# Mutating a helical minibinder against a TetR/AcrR family regulator

The target was a TetR/AcrR family transcriptional regulator from Sphingomonadaceae. Its binding site was a mostly helical surface, where a stretch of nonpolar side chains was bordered by positively charged arginines.

Target sequence: MLVEKGLAASTIDCIAMRAGVAKGTFYHYFHDRAAMLEALRKRYSQHFADSVQAEMNVCDADDWQAQLDGWIAAVVREYGVSYALHDVIFHDPSVCHRNAMSEEAIVQNLAALLERGKSAGTWEIEDPLETAVCMFHGLHGLVDEAIVSGADPVRVAPRLSRLFANMLRAP

Starting minibinder, 68 residues: SMSKAEEIEVGLQLLSLIKEVYEEMLAEKEAELAKDPDDEEVKEKVEIFKAMIPVADEEIAELEELRQ

Modelled complex:
């Protein structure tokens, strides 16, 4: 059972057992357990995105580059302190789930910024949503590499700012 | 590999999110029950979520003691 289940699913099962709910009664249909895991992912993502948006909001509304640098710095910081929780929620082997990253709140937040910068003529972008998906995965990978090597993940933020500036073909 | 302190902190974060989800799902099922009060399946789900929320609080309290 532990080999086939992640911590999030095991914690949900433990609570149900302690509450006197027979496991079969509560999880007799696959949908309710999967719905709970999906809701956990959504709630985590929303908390994450709200924290990042709050940091971007202190920048001038028309300073697209400052907002992008703010987004990068905030995402790197927030993931750096919560990656263990992220792993527990998103890497549950008992549920085979592929997320459409384009639907994640933090990716939508970046896509909206990219769309506004594109509309303003600051950036040349064919598809803001696809670009945001790529940027988030690139950021995620670089931060993971820093964590694994024992480096401070906050230090990757300036490198990401340079990489993303090149990607956006800033004038 | 997490330290014991990191495991406790991750557990507290996880339980807090699980409790939020239970509270949200309870509210959704209570609204469904208000629209169809004779729906026995929805009644059962309401009672299940009502029973689980206090248990989540107990587990949070247990981890808080360990963190001390």
């Amino acid at each position: 059972m532990l080999v086939e289940k992640g911590l999030a699913a095991s914690t949900i099962d433990c609570i149900a057992m302690r509450a006197g709910v027979a496991k079969g009664t509560f999880y007799h249909y696959f949908h309710d357990r999967a719905a709970m895991l999906e809701a956990l992912r959504k709630r985590y993502s929303q908390h994450f995105a709200d924290s990042v948006q709050a940091e971007m909001n202190v920048c001038d509304a028309d300073d697209w580059q400052a907002q992008l640098d703010g987004w990068i710095a905030a995402v790197v910081r927030e993931y750096g302190v919560s990656y263990a929780l992220h792993d527990v929620i998103f890497h549950d082997p008992s549920v085979c789930h592929r997320n459409a990253m384009s639907e994640e709140a933090i990716v939508q937040n970046l896509a909206a910024l990219l769309e506004r910068g594109k509309s303003a003529g600051t950036w040349e972008i064919e598809d803001p949503l696809e670009t945001a998906v790529c940027m988030f995965h690139g950021l995620h990978g670089l931060v993971d590499e820093a964590i694994v090597s024992g480096a401070d993940p906050v230090r990757v933020a300036p490198r990401l700012s340079r990489l993303f500036a090149n990607m956006l073909r800033a004038p | 590999s997490m330290s014991k302190a990191e495991e406790i902190e991750v557990g507290l974060q996880l339980l807090s999110l699980i409790k939020e989800v239970y509270e949200e799902m309870l509210a959704e099922k209570e609204a469904e029950l208000a629209k169809d009060p004779d729906d026995e399946e929805v009644k059962e789900k309401v009672e299940i979520f009502k029973a689980m929320i206090p248990v989540a609080d107990e587990e949070i309290a247990e981890l808080e003691e360990l963190r001390q």

Two binder helices met this site. Helix 1 laid nonpolar side chains against target residues including Leu7, Thr11, Leu40 and Leu85, with glutamates beside target Arg43. Helix 2 covered target Ile15 and presented further glutamates to target Arg18.

All structures and effects described here came from computational prediction, and none was measured. Each step was compared with the parent sequence, meaning the best design up to that point.

## Step 1: A51F

The mutation A51F, in helix 2, was predicted to be neutral. Alanine had only grazed target Ala19, whereas phenylalanine reached target Lys23. Nearby, binder Ile48 and Met52 lost their contacts with target Val21 and Phe26, respectively. Gains and losses may have cancelled, and the parent sequence was retained.

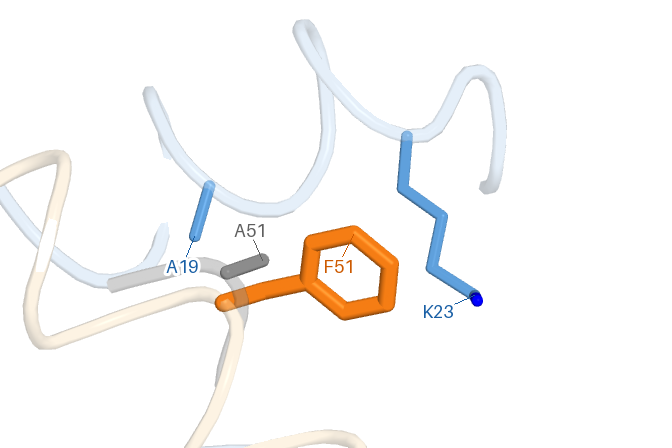
A51F near target Ala19 and Lys23, with the old side chain in gray, the new one in orange and target residues in blue. Dashes in these pictures mark polar contacts in a single prediction; the text goes by what most predictions agree on, which may be fewer bonds.

## Step 2: L14I

With L14I in helix 1, the design ranked worse and was set aside. Leucine had nestled among target Leu7, Ala8, Thr11 and Leu85, and isoleucine exchanged Ala8 for Val88. The two side chains are equal in size, so branching closer to the backbone probably suited this spot less well.

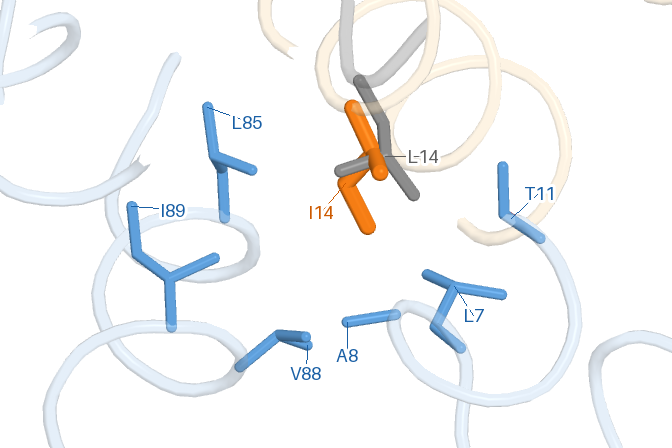
L14I among target Leu7, Ala8, Thr11, Leu85 and Val88.

## Step 3: Y22K and M25F

Together, Y22K and M25F in helix 1 were predicted to weaken binding, and the pair was dropped. Binder Tyr22 had rested on target Ile15 and Met36, and binder Met25 on that same methionine. The binder shifted, bringing the lysine to target Phe26 and the phenylalanine to target Tyr29, while binder Leu14 left target Leu7, Ala8 and Thr11. A charge on a nonpolar patch was a plausible cause, although this step did not separate the mutations.

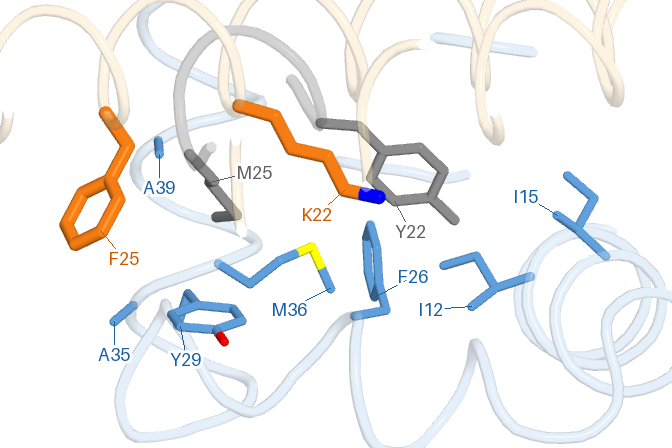
Y22K and M25F with target Ile15, Phe26, Tyr29 and Met36.

## Step 4: L17R

The helix 1 variant L17R ranked far worse and was discarded. Leucine had fitted against target Leu40, Arg43 and Tyr44, but with arginine the binder could not be placed reliably. A long, positively charged side chain would be expected to repel target Arg43 and to match its nonpolar neighbors poorly.

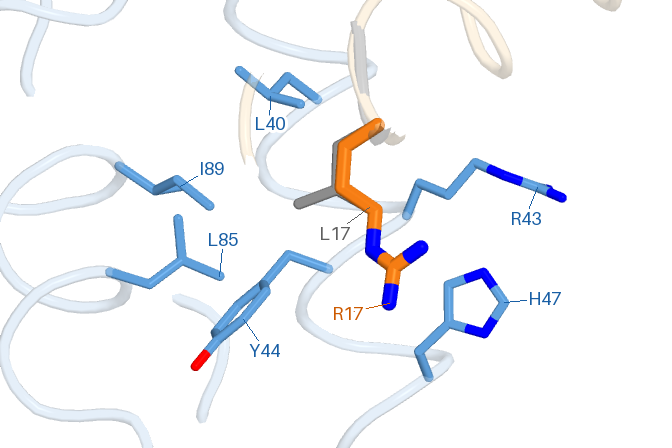
L17R with target Leu40, Arg43 and Tyr44.

## Step 5: V10L and M25F

A design carrying V10L and M25F, both in helix 1, was predicted to bind better. Valine had touched only target Ala84, while the longer leucine also reached Leu7, Leu85 and Val88. Phenylalanine kept methionine's contact with target Met36 and added Ala39. Both extended the nonpolar packing, so neither could be credited alone, and both entered the parent sequence.

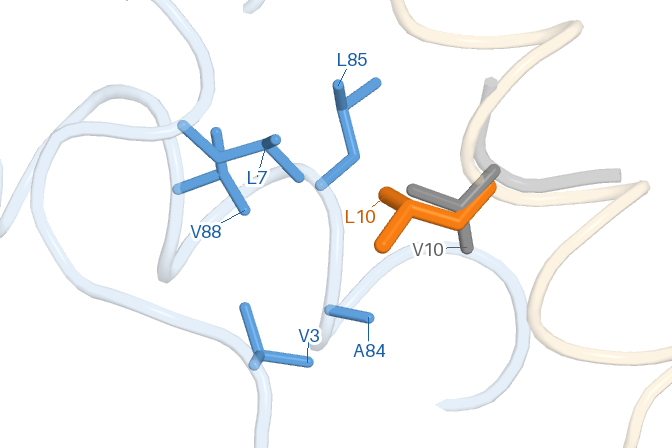
V10L beside target Leu7, Ala84, Leu85 and Val88.

## Step 6: I48S

In helix 2, I48S was predicted to be beneficial and was carried forward. Isoleucine had only skimmed target Val21 and Thr25, whereas serine settled against that valine, a loop residue. The smaller side chain may have let the helix sit more comfortably beside the loop.

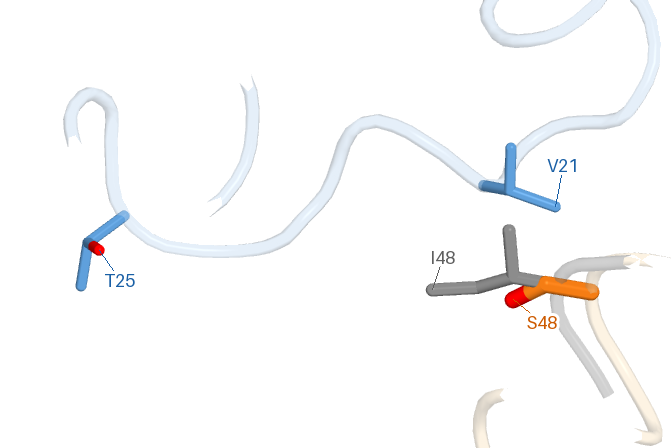
I48S beside target Val21 and Thr25.

## Step 7: F25Y and A56V

Combining F25Y in helix 1 with A56V in helix 2 gave a design that ranked worse, so neither was kept. Phenylalanine had lain against target Met36 and Ala39, but tyrosine merely brushed Ala39. Valine lacked even alanine's faint contact with target Ile15. The added hydroxyl may have been unwelcome on a nonpolar surface, though either mutation could have been responsible.

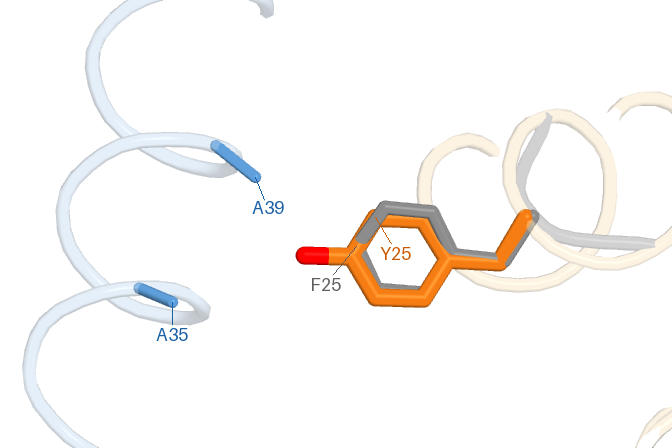
F25Y near target Ala35 and Ala39, with the old binder superimposed on the new pose.

## Step 8: L17E

L17E was predicted to be deleterious, and leucine stayed in helix 1. Glutamate formed a salt bridge with target Arg43 but gave up leucine's packing against Leu40, Arg43 and Tyr44. Hydrogen bonds from binder Gln13 to the target Val81 backbone and from binder Glu20 to target His47 also disappeared. With step 4, this suggested that the position needed nonpolar packing more than either charge.

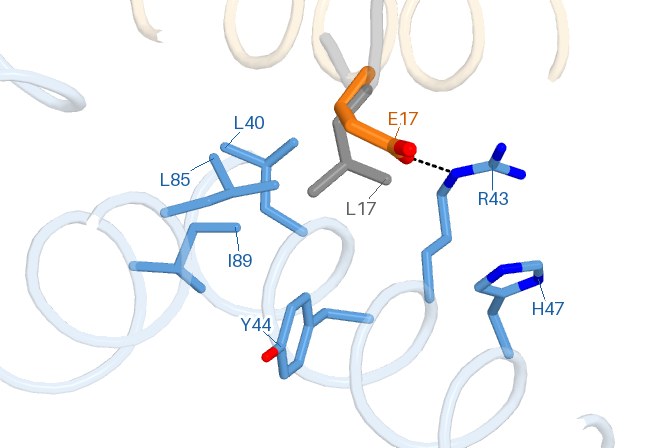
L17E with target Leu40, Arg43, Tyr44 and His47.

## Step 9: A56S

The helix 2 mutation A56S ranked worse and was not adopted. Alanine had lain just within reach of target Ile15, and serine made no lasting target contact. Binder Gln13, Phe25 and Ser48 all lost packing elsewhere. The effect therefore seemed indirect, perhaps because serine favors a helix less than alanine does.

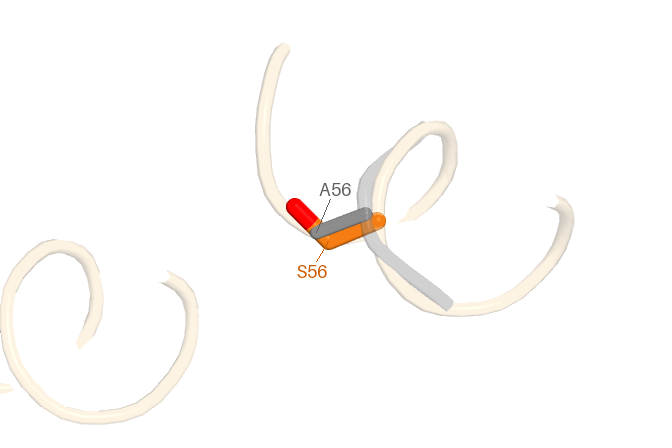
A56S, with the old binder superimposed on the new pose and no target residue near enough to draw.

## Step 10: E20N

Weaker binding was predicted for E20N in helix 1. Glutamate had formed a salt bridge with target Arg43 and a hydrogen bond with target His47. Asparagine, shorter and uncharged, simply leaned on the arginine. Losing these polar interactions was the likely cost, and glutamate was retained.

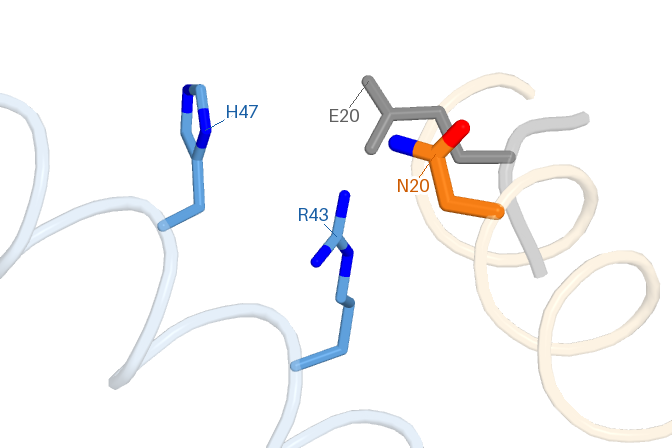
E20N beside target Arg43 and His47.

## Step 11: L14M

The L14M variant was predicted to bind worse and was dropped. From helix 1, methionine preserved the contacts with target Leu7, Ala8 and Leu85 but traded Thr11 for Val88. As in step 2, nonpolar character alone appeared insufficient, and leucine's shape seemed to matter.

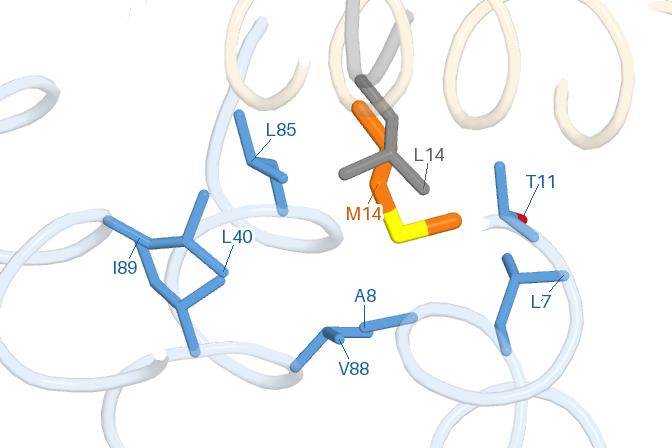
L14M among target Leu7, Ala8, Thr11, Leu85 and Val88.

## Step 12: A56I

Introducing A56I into helix 2 made the design rank worse, so alanine remained. Isoleucine did reach target Ile15 more fully, but binder Tyr22 lost that same partner, and binder Gln13 and Leu14 lost target Leu85 and Leu7, respectively. New contacts with target Tyr29 and Phe30 evidently did not compensate. Isoleucine, like serine and valine, is a poorer helix former than alanine, which may link the results at this position.

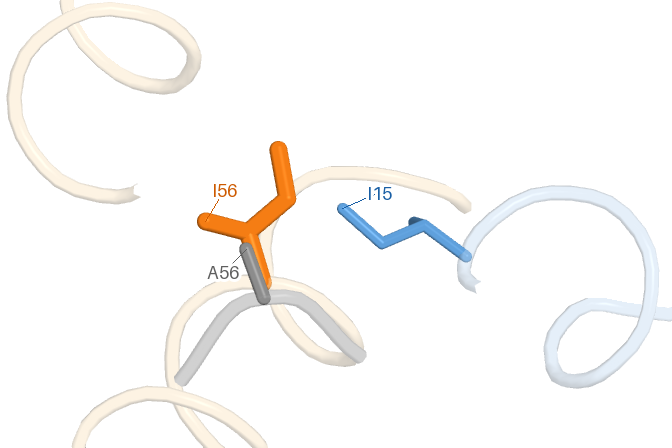
A56I beside target Ile15.

## Step 13: L10T and E58K

The pairing of L10T in helix 1 with E58K in helix 2 was predicted to be deleterious and was rejected. Threonine still met target Ala84 and Leu85 but no longer reached Val88. Lysine lost glutamate's salt bridge with target Arg18 and found no stable partner, and the whole binder moved. Reduced packing and charge repulsion could each have contributed.

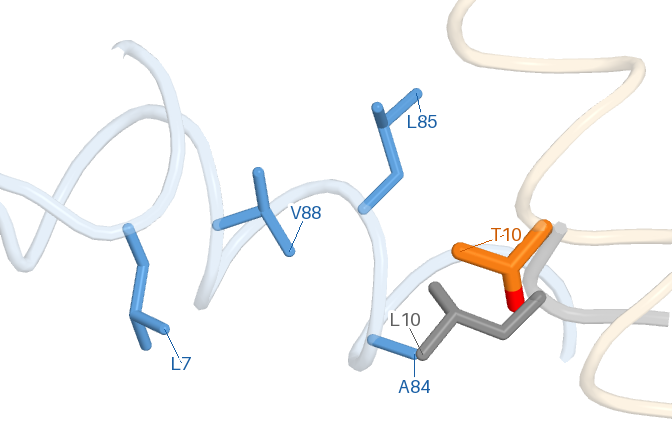
L10T near target Leu7, Ala84, Leu85 and Val88.

## Step 14: L14I

Applied to a parent sequence now containing V10L, M25F and I48S, L14I ranked far worse and was again discarded. Isoleucine kept target Leu85 but left Leu7, Ala8 and Thr11 for Ile15. Binder Phe25 and Ser48 also separated from target Met36 and Val21, respectively. The penalty exceeded that in step 2, suggesting that a mutation's cost can depend on the surrounding sequence.

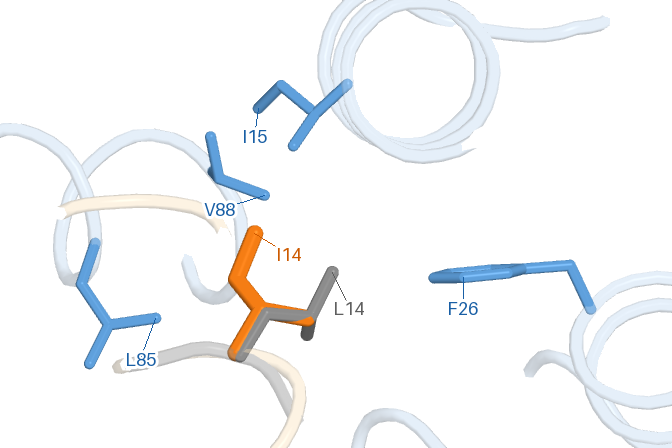
L14I with target Ile15, Phe26, Leu85 and Val88, the old binder superimposed on the new pose.

## Step 15: V55E

V55E, in helix 2, was predicted to weaken binding and was not kept. Valine had sat against target Ile15, Arg18 and Ala19. Glutamate formed no salt bridge with the arginine and instead touched target Gly20, in an altered pose that drew binder Leu14 away from target Leu7, Ala8 and Thr11. Despite the nearby positive charge, this spot appeared to favor a nonpolar side chain.

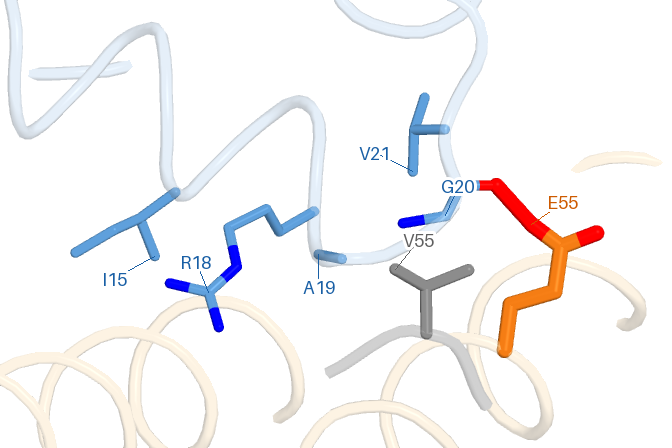
V55E with target Ile15, Arg18, Ala19 and Gly20.

## Step 16: L14S

Far worse binding was predicted for L14S, and the parent sequence stood. Of leucine's packing against target Leu7, Ala8, Thr11 and Leu85, only a glancing contact with Leu85 survived. Small, polar serine presumably left this largely nonpolar hollow unfilled.

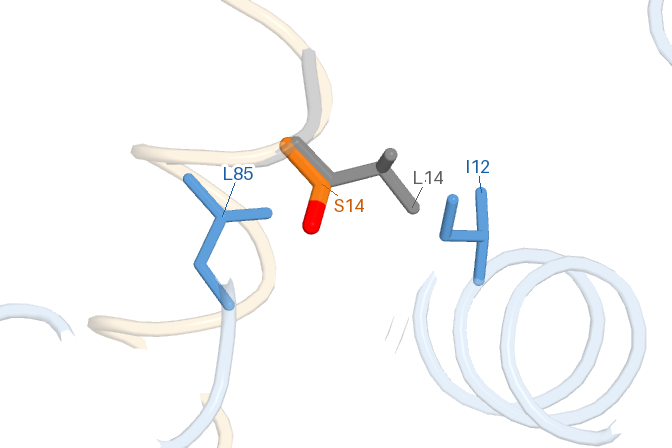
L14S near target Ile12 and Leu85, with the old binder superimposed on the new pose.

## Step 17: E41L

With E41L in helix 2, the design ranked about the same, and the mutation was not carried forward. Glutamate had had no consistent target partner, while leucine lay against target His28. An added contact at the margin of the interface apparently counted for little.

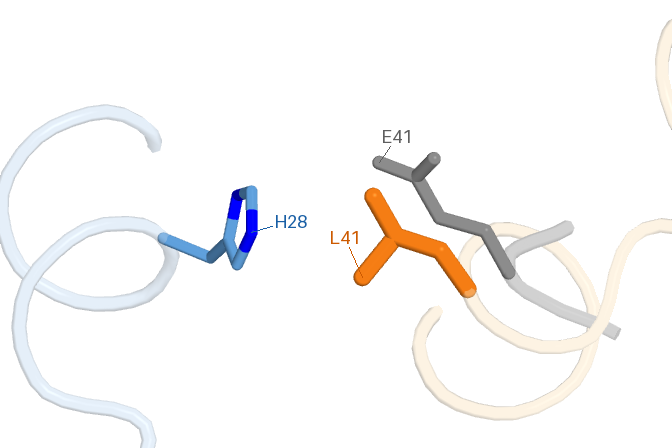
E41L beside target His28.

## Step 18: Y22L

The helix 1 mutation Y22L was predicted to strengthen binding and joined the parent sequence. Tyrosine had touched target Ile15 and Met36, and leucine touched only Met36, so the contacts did not explain the gain. A compact, fully nonpolar side chain may have fitted more easily than tyrosine or the lysine of step 3.

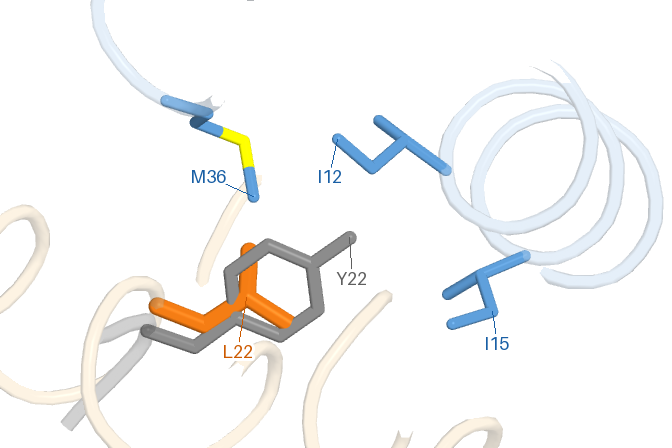
Y22L with target Ile12, Ile15 and Met36.

## Step 19: E59M

In helix 2, E59M was predicted to be neutral, leaving the parent sequence unchanged. Methionine gave up glutamate's salt bridge with target Arg18 but still lay along that arginine and also reached target Cys14 and Ile15. Elsewhere, binder Gln13 lost contact with target Leu85. The new packing may have roughly repaid these losses.

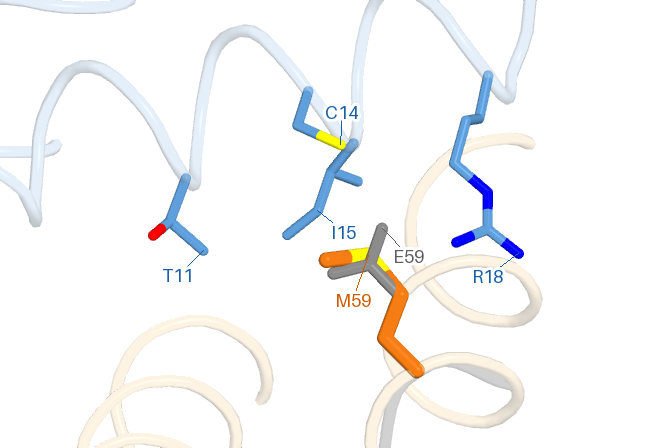
E59M with target Cys14, Ile15 and Arg18.

## The final design and the target's preferences

The best design emerged from step 18 and carried V10L, Y22L, M25F and I48S. It ranked far better than the starting design, and its interface was predicted with confidence.

Final sequence: SMSKAEEIELGLQLLSLIKEVLEEFLAEKEAELAKDPDDEEVKEKVESFKAMIPVADEEIAELEELRQ

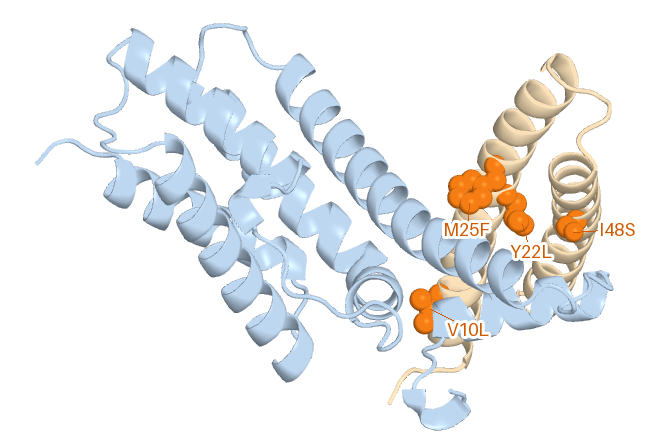
The final complex, with the target in pale blue, the binder in pale orange and side chains that differ from the start as orange spheres.

The predictions favored a nonpolar face on binder helix 1. Binder Leu14, set among target Leu7, Ala8, Thr11 and Leu85, and binder Leu17, against target Leu40, Arg43 and Tyr44, outranked every replacement tried. Binder Ile18 and Val21 continued this face but were never varied. Leucine was preferred at binder position 22, and binder Leu10 and Phe25, favored as a pair, extended the packing at either end.

On helix 2, the predictions favored compact side chains: serine at position 48, valine at 55 and alanine at 56. Acidic residues lined the edges of the interface, with binder Glu20 and Glu24 facing target Arg43, and binder Glu58, Glu59 and Glu62 facing target Arg18. Position 20 ranked worse with asparagine, whereas position 59 tolerated methionine.

The predictions argued against placing charges at binder packing positions 17 and 55, even next to an oppositely charged target residue, and against reshaping or shrinking binder Leu14. Extra nonpolar contacts at binder positions 41 and 51 brought no predicted advantage. Overall, they favored a closely fitted nonpolar center, bordered by glutamates that met the target's arginines.